# Fitting an antibody to ribosomal protein uL23

A surface that mixes charged and nonpolar groups poses a double problem: a binder must cover the nonpolar parts while supplying partners for any charges it takes out of water. One such site lay on large ribosomal subunit protein uL23 from an unclassified Candidatus Dependentiae bacterium, and the binder was an antibody Fv. All structures and effects on binding described here were computed, and none was measured.

Target sequence: MELNIYDIIKRPVITSKSIELYKKLGKITLEVHTSANKTMIKDAVEKIWAVKVAGVGVVNLEGKVKTFARRDFKSSDRKKAIITLKQGYKIEIPGMLETMGAVESAGVEKEDN

Starting Fv: VH: EVQLQQSGPVLVKPGASVKISCKASGYTFTDYYMHWVRQSNGKSLEWIGRIYPGSGITSYKHNFKDKASLTVDKSSSTAYMELHSLTSEDSAVYYCARESFNYWGQGTTLTVSS VL: QAVVTQESALTTSPGETVTLTCRSSTGPVTYIHYPNWVQEKPDHLFTGLIAGTDIRVPGVPARFSGSLIGDKAALTITGAQTEDEAIYFCALLYKPPYVFGGGTKLTVL

Computed backbone of the complex, before any changes:
Amino acid sequence: MELNIYDIIKRPVITSKSIELYKKLGKITLEVHTSANKTMIKDAVEKIWAVKVAGVGVVNLEGKVKTFARRDFKSSDRKKAIITLKQGYKIEIPGMLETMGAVESAGVEKEDN
Amino acid sequence: EVQLQQSGPVLVKPGASVKISCKASGYTFTDYYMHWVRQSNGKSLEWIGRIYPGSGITSYKHNFKDKASLTVDKSSSTAYMELHSLTSEDSAVYYCARESFNYWGQGTTLTVSS
Amino acid sequence: QAVVTQESALTTSPGETVTLTCRSSTGPVTYIHYPNWVQEKPDHLFTGLIAGTDIRVPGVPARFSGSLIGDKAALTITGAQTEDEAIYFCALLYKPPYVFGGGTKLTVL
Repeated sequence: MELNIYDIIKRPVITSKSIELYKKLGKITLEVHTSANKTMIKDAVEKIWAVKVAGVGVVNLEGKVKTFARRDFKSSDRKKAIITLKQGYKIEIPGMLETMGAVESAGVEKEDN
Repeated sequence: EVQLQQSGPVLVKPGASVKISCKASGYTFTDYYMHWVRQSNGKSLEWIGRIYPGSGITSYKHNFKDKASLTVDKSSSTAYMELHSLTSEDSAVYYCARESFNYWGQGTTLTVSS
Repeated sequence: QAVVTQESALTTSPGETVTLTCRSSTGPVTYIHYPNWVQEKPDHLFTGLIAGTDIRVPGVPARFSGSLIGDKAALTITGAQTEDEAIYFCALLYKPPYVFGGGTKLTVL
């Protein structure tokens, strides 16, 4: 089963935690396909943004059982990747810096641990 | 308050080179990409390239790689675009725009006329 | 080369909800195409509205929102106002380059 690079990399993750990682360490957090491994993620990021990746960390997020109208549902599993770039490379994430300004101005409520 | 002030209109002959400036104020110049975009005769906008002032890293649309050169002067918070080997087809209004295209300069009209 | 397509013109009335769309010739618009929405008012006054699909630029009125709807990026104006009469461009990222759509002229009558 082959995934194209736009199937592998789904969206940027913009949270208080991911913003902090970006600001302090230059790390980029992405939601990725649940079947993607580190090699697939690295290759997709390098092709999508024409950069070189130094490291990929993955976090699997199990779906949660949730109750709505007295019925239980399980939300979908998700996978995140934390990307470290080789020195001399940078990825533009439209919306990241706008969110940082709003968060800092509004007296930030942290969403992640 | 973010402002991008561009250099004034330019009239040149074919074959010339020009350098357009974009002076930034109201934010940390080195933290945001600067994009360059042109609009020809009321047509749609065409992306030329971008530069990250903090490191000087550039990216260009393929057809502009030999046409445009992007630089910055950090000390004056000014971005520059040099355009080479101009033809009448390069006549347009040229804009600088900050990352995410949220703030734009006023535009620099370039007229290339024989 | 990718082509980004927008409605050429739309007409709405004050107080109505209107949705502008942005389609890619290469397939569905995704979050990693980073749809950006820009407003042009008379005398080439360009300002950004939406960054990266759905992030409202600070200072932009709450009636402007961005989303993905089906295979397209969308800009929705909930409760359009007369000052919203403008040309609206979307821009999509293709590795670079960014590619702009042709713009939608919104008339508010």

Binder residues are marked HC (heavy chain) or LC (light chain) and numbered sequentially along each chain. In the starting model, HC H35 and HC R50 met target E92 with a hydrogen bond and a salt bridge, respectively, while HC Y33 and HC Y52 lay against target K90. The first LC loop, CDR-L1, covered a largely nonpolar patch that included target Y6, I48, W49 and P94. Each mutant was compared with the parent sequence, meaning the best design up to that point.

## The target's glutamates and the neighboring proline

The HC S100G mutant was predicted to bind better than the starting Fv. The serine, in CDR-H3, had hydrogen-bonded to target E98, whereas glycine only grazed target E92 and P94. Elsewhere, HC R98 gained a salt bridge to target E98 and LC A51 settled against target P94, although LC K95 lost its packing with target I48. Removing the side chain may have let the loop offer the glutamate a charged partner. This mutant became the parent sequence.

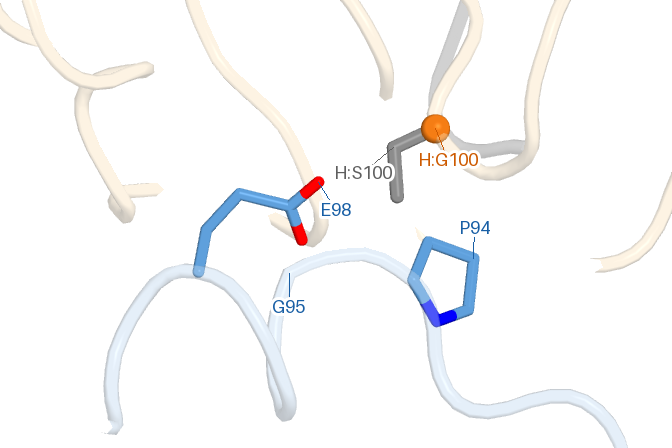
HC S100G near target P94, G95 and E98, with the old side chain in gray, the new residue in orange and target residues in blue. Dashes in these pictures mark polar contacts in a single prediction; a bond that most other predictions lack is treated as absent in the text.

The modelled interface of LC Y98R was far worse than that of the parent sequence. This CDR-L3 tyrosine had only brushed target E92 and P94, and arginine formed a salt bridge with the glutamate. However, CDR-L1 lost contacts with target I48, W49 and I93, even as LC Y94 reached the first two. The added ion pair apparently did not repay the disturbed packing.

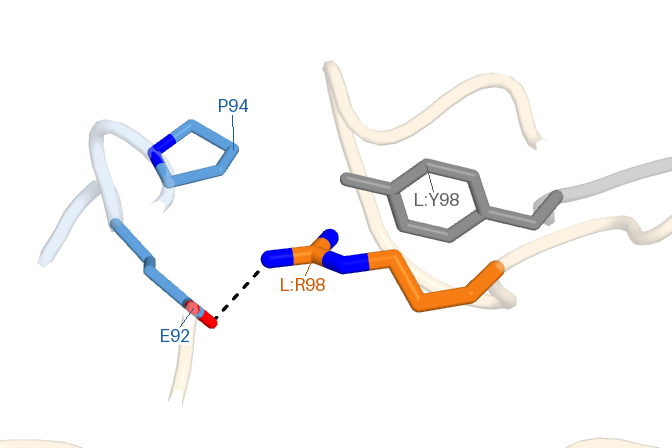
LC Y98R beside target E92 and P94.

Introducing LC N36V was expected to weaken binding greatly. Both asparagine and valine made only marginal contact with target P94 from this CDR-L1 position. LC A51 lost its packing against that proline, while LC K95 gained a hydrogen bond to the backbone of target K47. These small changes did not explain so large a loss.

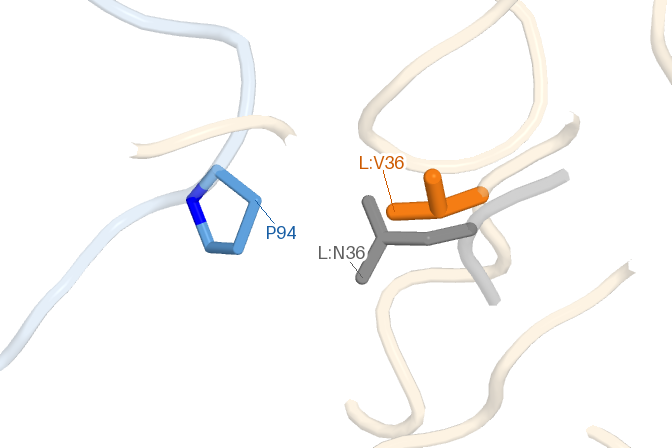
LC N36V beside target P94.

## CDR-L1 and the surroundings of target E92

The LC Y31Q mutant probably bound less well, according to the prediction. Tyrosine had rested against target R11, but glutamine barely reached it or target P12. An aromatic ring offers arginine a broad surface that a flexible amide may have failed to replace. The contact between LC A51 and target P94 also disappeared, although LC Y98 gained a hydrogen bond to target E92.

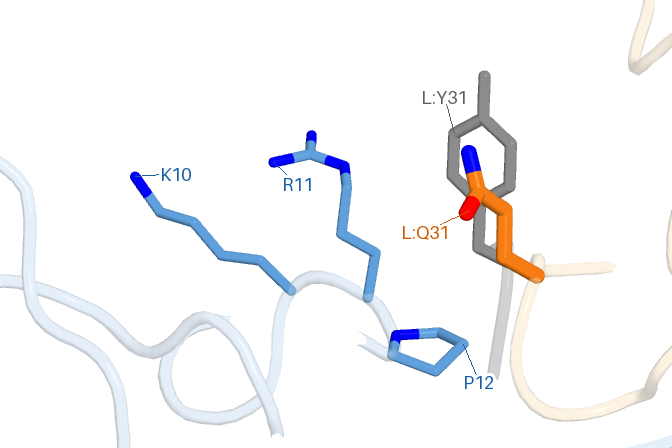
LC Y31Q with target K10, R11 and P12.

For HC H35N, the computed interface was much poorer than the parent's. The CDR-H1 histidine had hydrogen-bonded to target E92, whereas the shorter asparagine kept no stable contact with the target. New links from HC E99 to target K90 and from LC Y98 to target E92 did not compensate, suggesting that the particular geometry of the histidine ring mattered.

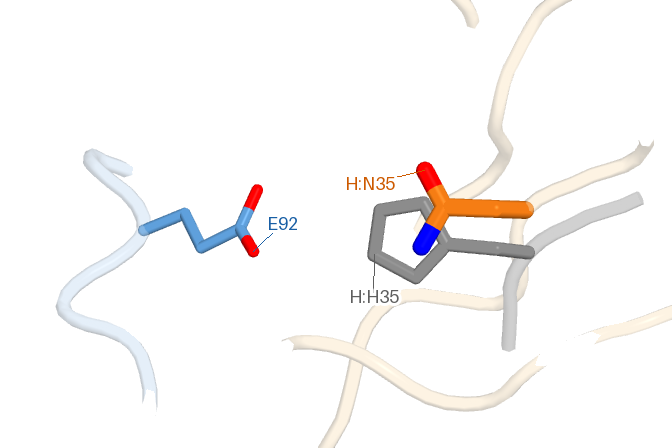
HC H35N beside target E92.

With LC N36Y, predicted binding fell sharply. The asparagine had sat at the edge of target P94, but the tyrosine mutant could not be placed reliably on the target, leaving its contacts unknown. Since valine had also fared badly, the small polar side chain may have supported the antibody's own local structure.

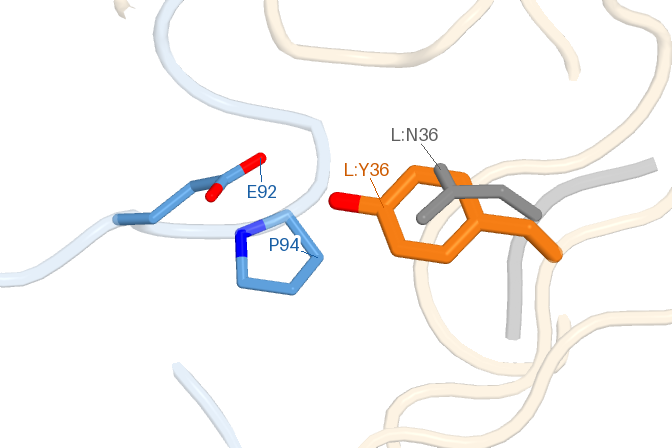
The site of LC N36Y, with target E92 and P94.

The LC Y34L mutant was predicted to bind far more weakly. In CDR-L1, tyrosine had spanned target P12, W49, I93 and P94, and leucine retained all but the tryptophan. LC H33 also left target Y6, while LC K95 gained contacts with target K47 and I48. With so much packing preserved, the contacts alone did not account for the size of the penalty.

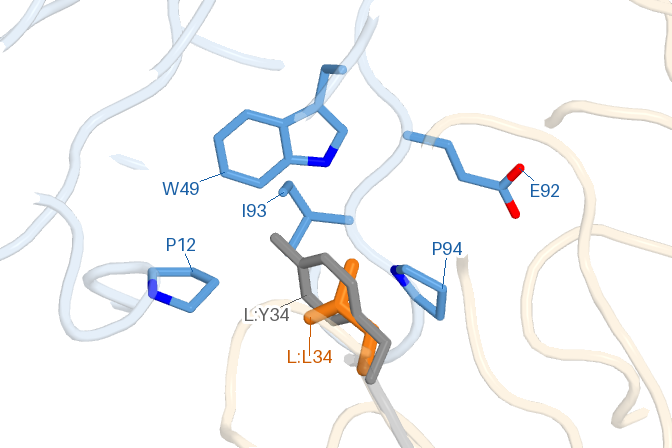
LC Y34L among target P12, W49, I93 and P94.

The modelled interface of LC Y34R was worse than that of the parent sequence. Arginine kept target P94 but exchanged the other nonpolar partners for contact with target E92 and a salt bridge to target E98. Meanwhile HC R98 lost its own bridge to that residue, and LC H33 again left target Y6. The new charge seemed to replace an existing ion pair at some cost to nearby packing.

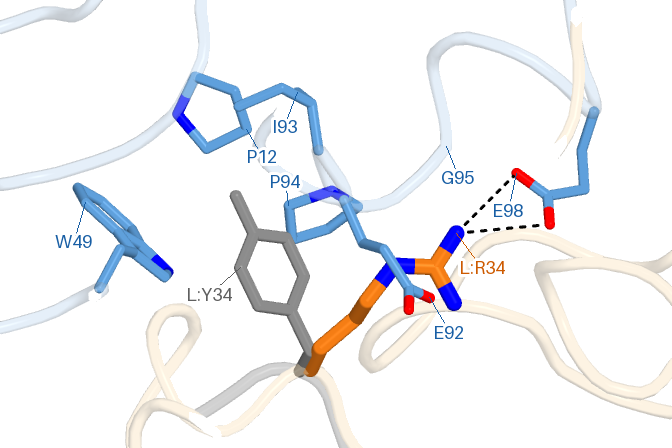
LC Y34R among target P12, W49, E92, P94 and E98.

Introducing HC H35Q was expected to weaken binding severely. No dependable arrangement of the complex emerged, so the fate of the hydrogen bond to target E92 could not be read. Both glutamine and asparagine can donate hydrogen bonds, yet neither substituted for histidine, which suggested that polarity alone was insufficient here.

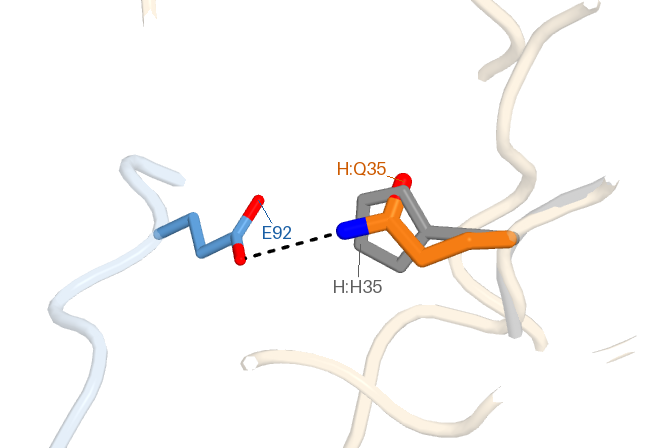
The site of HC H35Q, with target E92.

## Along the target from G88 to E98

The HC N102T mutant was predicted to bind more tightly. In CDR-H3, asparagine had hydrogen-bonded to target E98, and threonine packed against it instead. LC Y98 gained a hydrogen bond to target E92, while LC A51 lost contact with target P94. Because HC R98 already paired with target E98, a compact neighbor may have served that glutamate better than another hydrogen bond. The parent sequence now carried HC S100G/N102T.

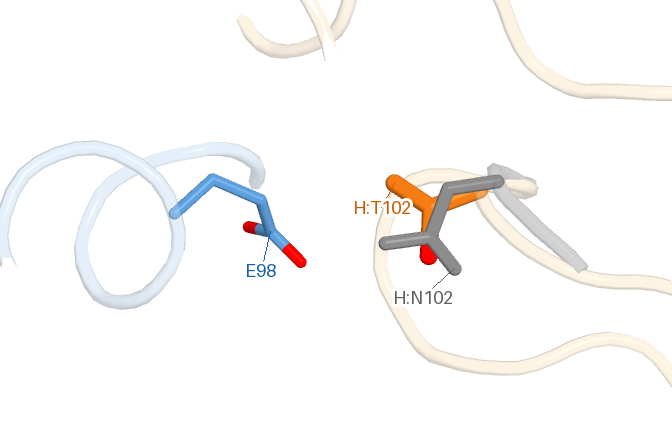
HC N102T beside target E98.

For HC Y33L, the computed interface was poorer than the new parent's. The CDR-H1 tyrosine had lain against both target K90 and E92, but leucine held only the glutamate. HC I57 picked up the lysine and HC Y52 bonded to the backbone of target E92, yet these contacts apparently could not replace one ring spanning both side chains.

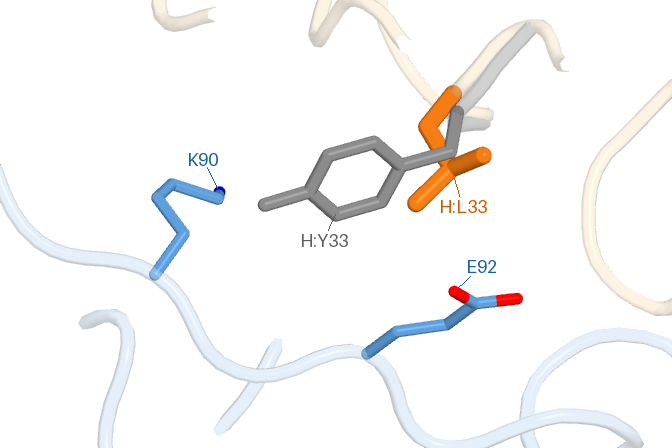
HC Y33L with target K90 and E92.

With LC G52Y, binding was expected to weaken. This CDR-L2 glycine had scarcely met target P94, whereas tyrosine packed against target E92, P94 and L97 and hydrogen-bonded to the glutamate. The binder shifted, however, and HC H35 lost its bond to target E92 while LC Y34 left target W49 and I93. The bulky ring seemed to gain its contacts by displacing a better overall arrangement.

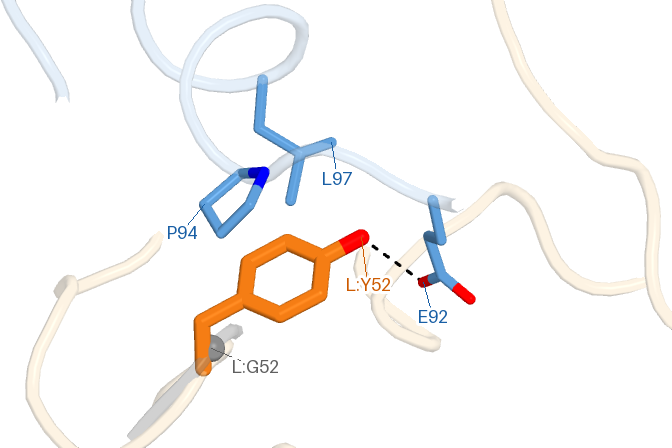
LC G52Y with target E92, P94 and L97.

The HC Y33K mutant bound far worse in the prediction. The ring that had covered target K90 and E92 was gone, and the complex was too uncertain for new contacts to be assigned. Lysine might have been repelled by target K90, but together with the leucine result, the simpler inference was that this position favored a broad aromatic surface.

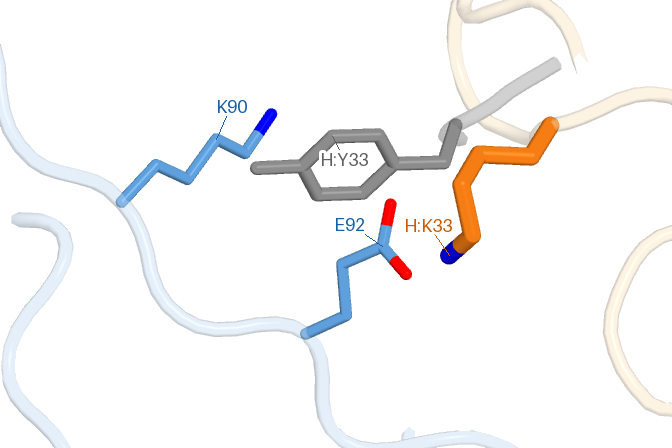
The site of HC Y33K, with target K90 and E92.

The modelled interface of HC I57V fell below that of the parent sequence. From CDR-H2, isoleucine had packed against target G88 and Y89, while valine only skimmed the glycine. No other contact changed, so shortening the side chain by one carbon probably left it unable to rest on this target loop.

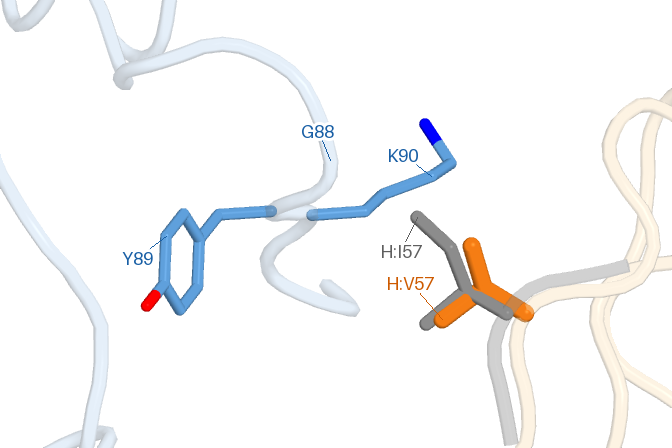
HC I57V with target G88, Y89 and K90.

## Around target W49 and P94

Introducing LC K95P was predicted to weaken binding greatly. The CDR-L3 lysine had lightly touched target K47 through A50, and proline made similarly faint contacts with target Y6, K47 and I48. LC I32 lost target W49, although the HC gained contacts with target K90 and E92. Proline restricts the backbone, and placing it just before two existing prolines may have distorted the loop.

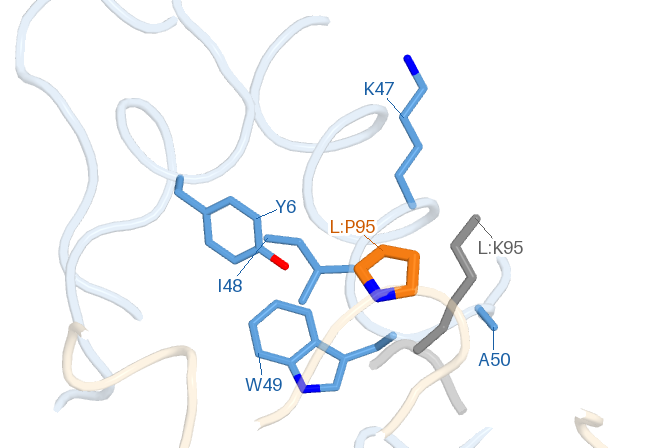
LC K95P near target Y6, K47, I48 and W49.

The HC E99V mutant was computed to bind much more weakly. The CDR-H3 glutamate had packed against target E92 despite their like charges. Valine removed that apparent repulsion, kept the packing and added contact with target P94, so the contacts did not explain the result. One possibility was that the glutamate helped organize the antibody's own polar side chains.

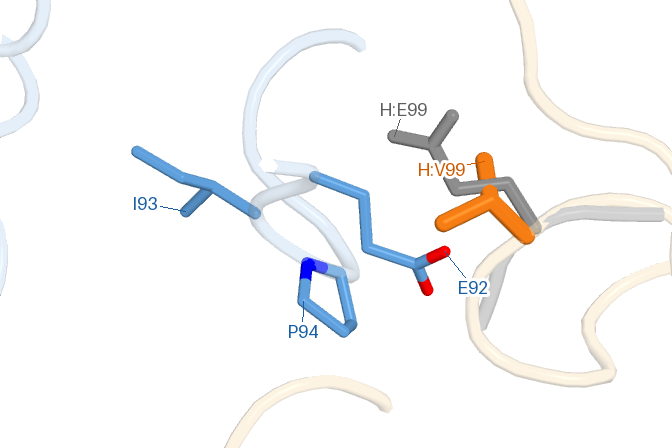
HC E99V with target E92, I93 and P94.

For LC Y34I, the predicted interface was worse than the parent's. Of the tyrosine's partners, target P12, W49, I93 and P94, isoleucine kept only the last. LC K95 gained a bond to the backbone of target K47, but LC H33 lost target Y6, as it had with leucine and arginine. These side chains may all have unsettled the adjacent part of CDR-L1.

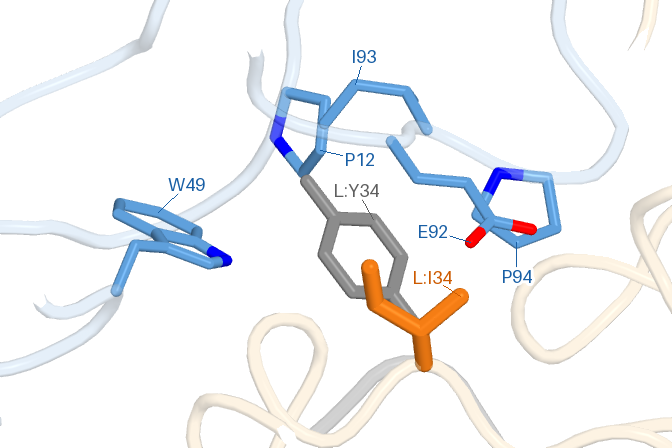
LC Y34I among target P12, W49, I93 and P94.

With LC Y34A, binding was expected to improve. Alanine, like isoleucine, retained only target P94, but this time LC H33 stayed against target Y6 and no contact was lost elsewhere. The tyrosine's wider packing was therefore dispensable in the model, and a methyl group may have fitted beside the proline without disturbing the loop. This mutation was carried forward.

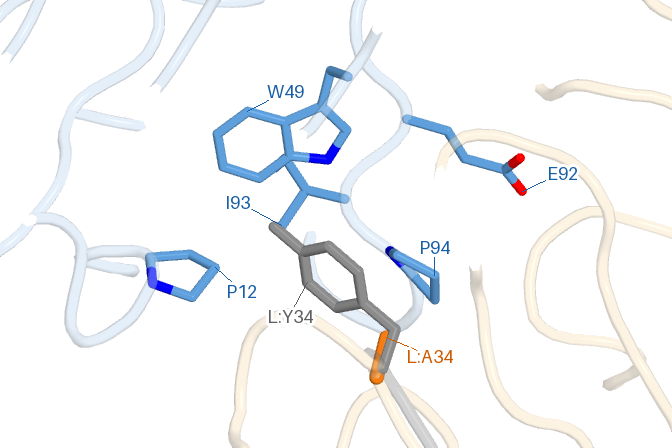
LC Y34A among target P12, W49, I93 and P94.

## The interface as a whole

The best design combined HC S100G/N102T with LC Y34A. It was predicted to bind far better than the starting Fv, and its interface was modelled with confidence.

Final Fv: VH: EVQLQQSGPVLVKPGASVKISCKASGYTFTDYYMHWVRQSNGKSLEWIGRIYPGSGITSYKHNFKDKASLTVDKSSSTAYMELHSLTSEDSAVYYCAREGFTYWGQGTTLTVSS VL: QAVVTQESALTTSPGETVTLTCRSSTGPVTYIHAPNWVQEKPDHLFTGLIAGTDIRVPGVPARFSGSLIGDKAALTITGAQTEDEAIYFCALLYKPPYVFGGGTKLTVL

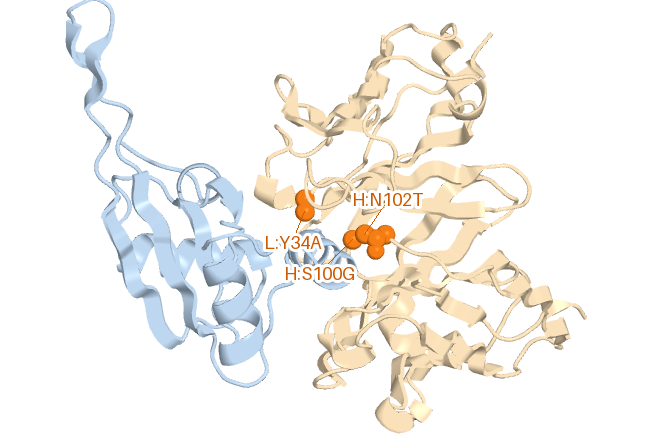
The final complex, with the target in pale blue, the binder in pale orange and the side chains that differ from the start as orange spheres.

The predictions favored a binder that gave each of the two central glutamates suitable partners. Target E92 took hydrogen bonds from HC H35 and LC Y98 and a salt bridge from HC R50. Target E98 paired with HC R98, in a loop that did best with glycine at HC 100 and threonine at HC 102. HC D31 formed a further salt bridge with target K23.

For packing, the models preferred aromatic rings at HC 33 and LC 31, against target K90 and R11 respectively, and the full reach of isoleucine at HC 57. LC I32 and LC H33 covered the patch around target Y6, while a small alanine at LC 34 sufficed beside target P94.

The changes to avoid, on these predictions, were amides in place of HC H35, arginine at LC 98, a bulky ring at LC 52, and branched or long charged side chains at LC 34. The models also favored keeping LC N36, LC K95 and HC E99, whose faint or seemingly unfavorable contacts were a poor guide to the cost of replacing them.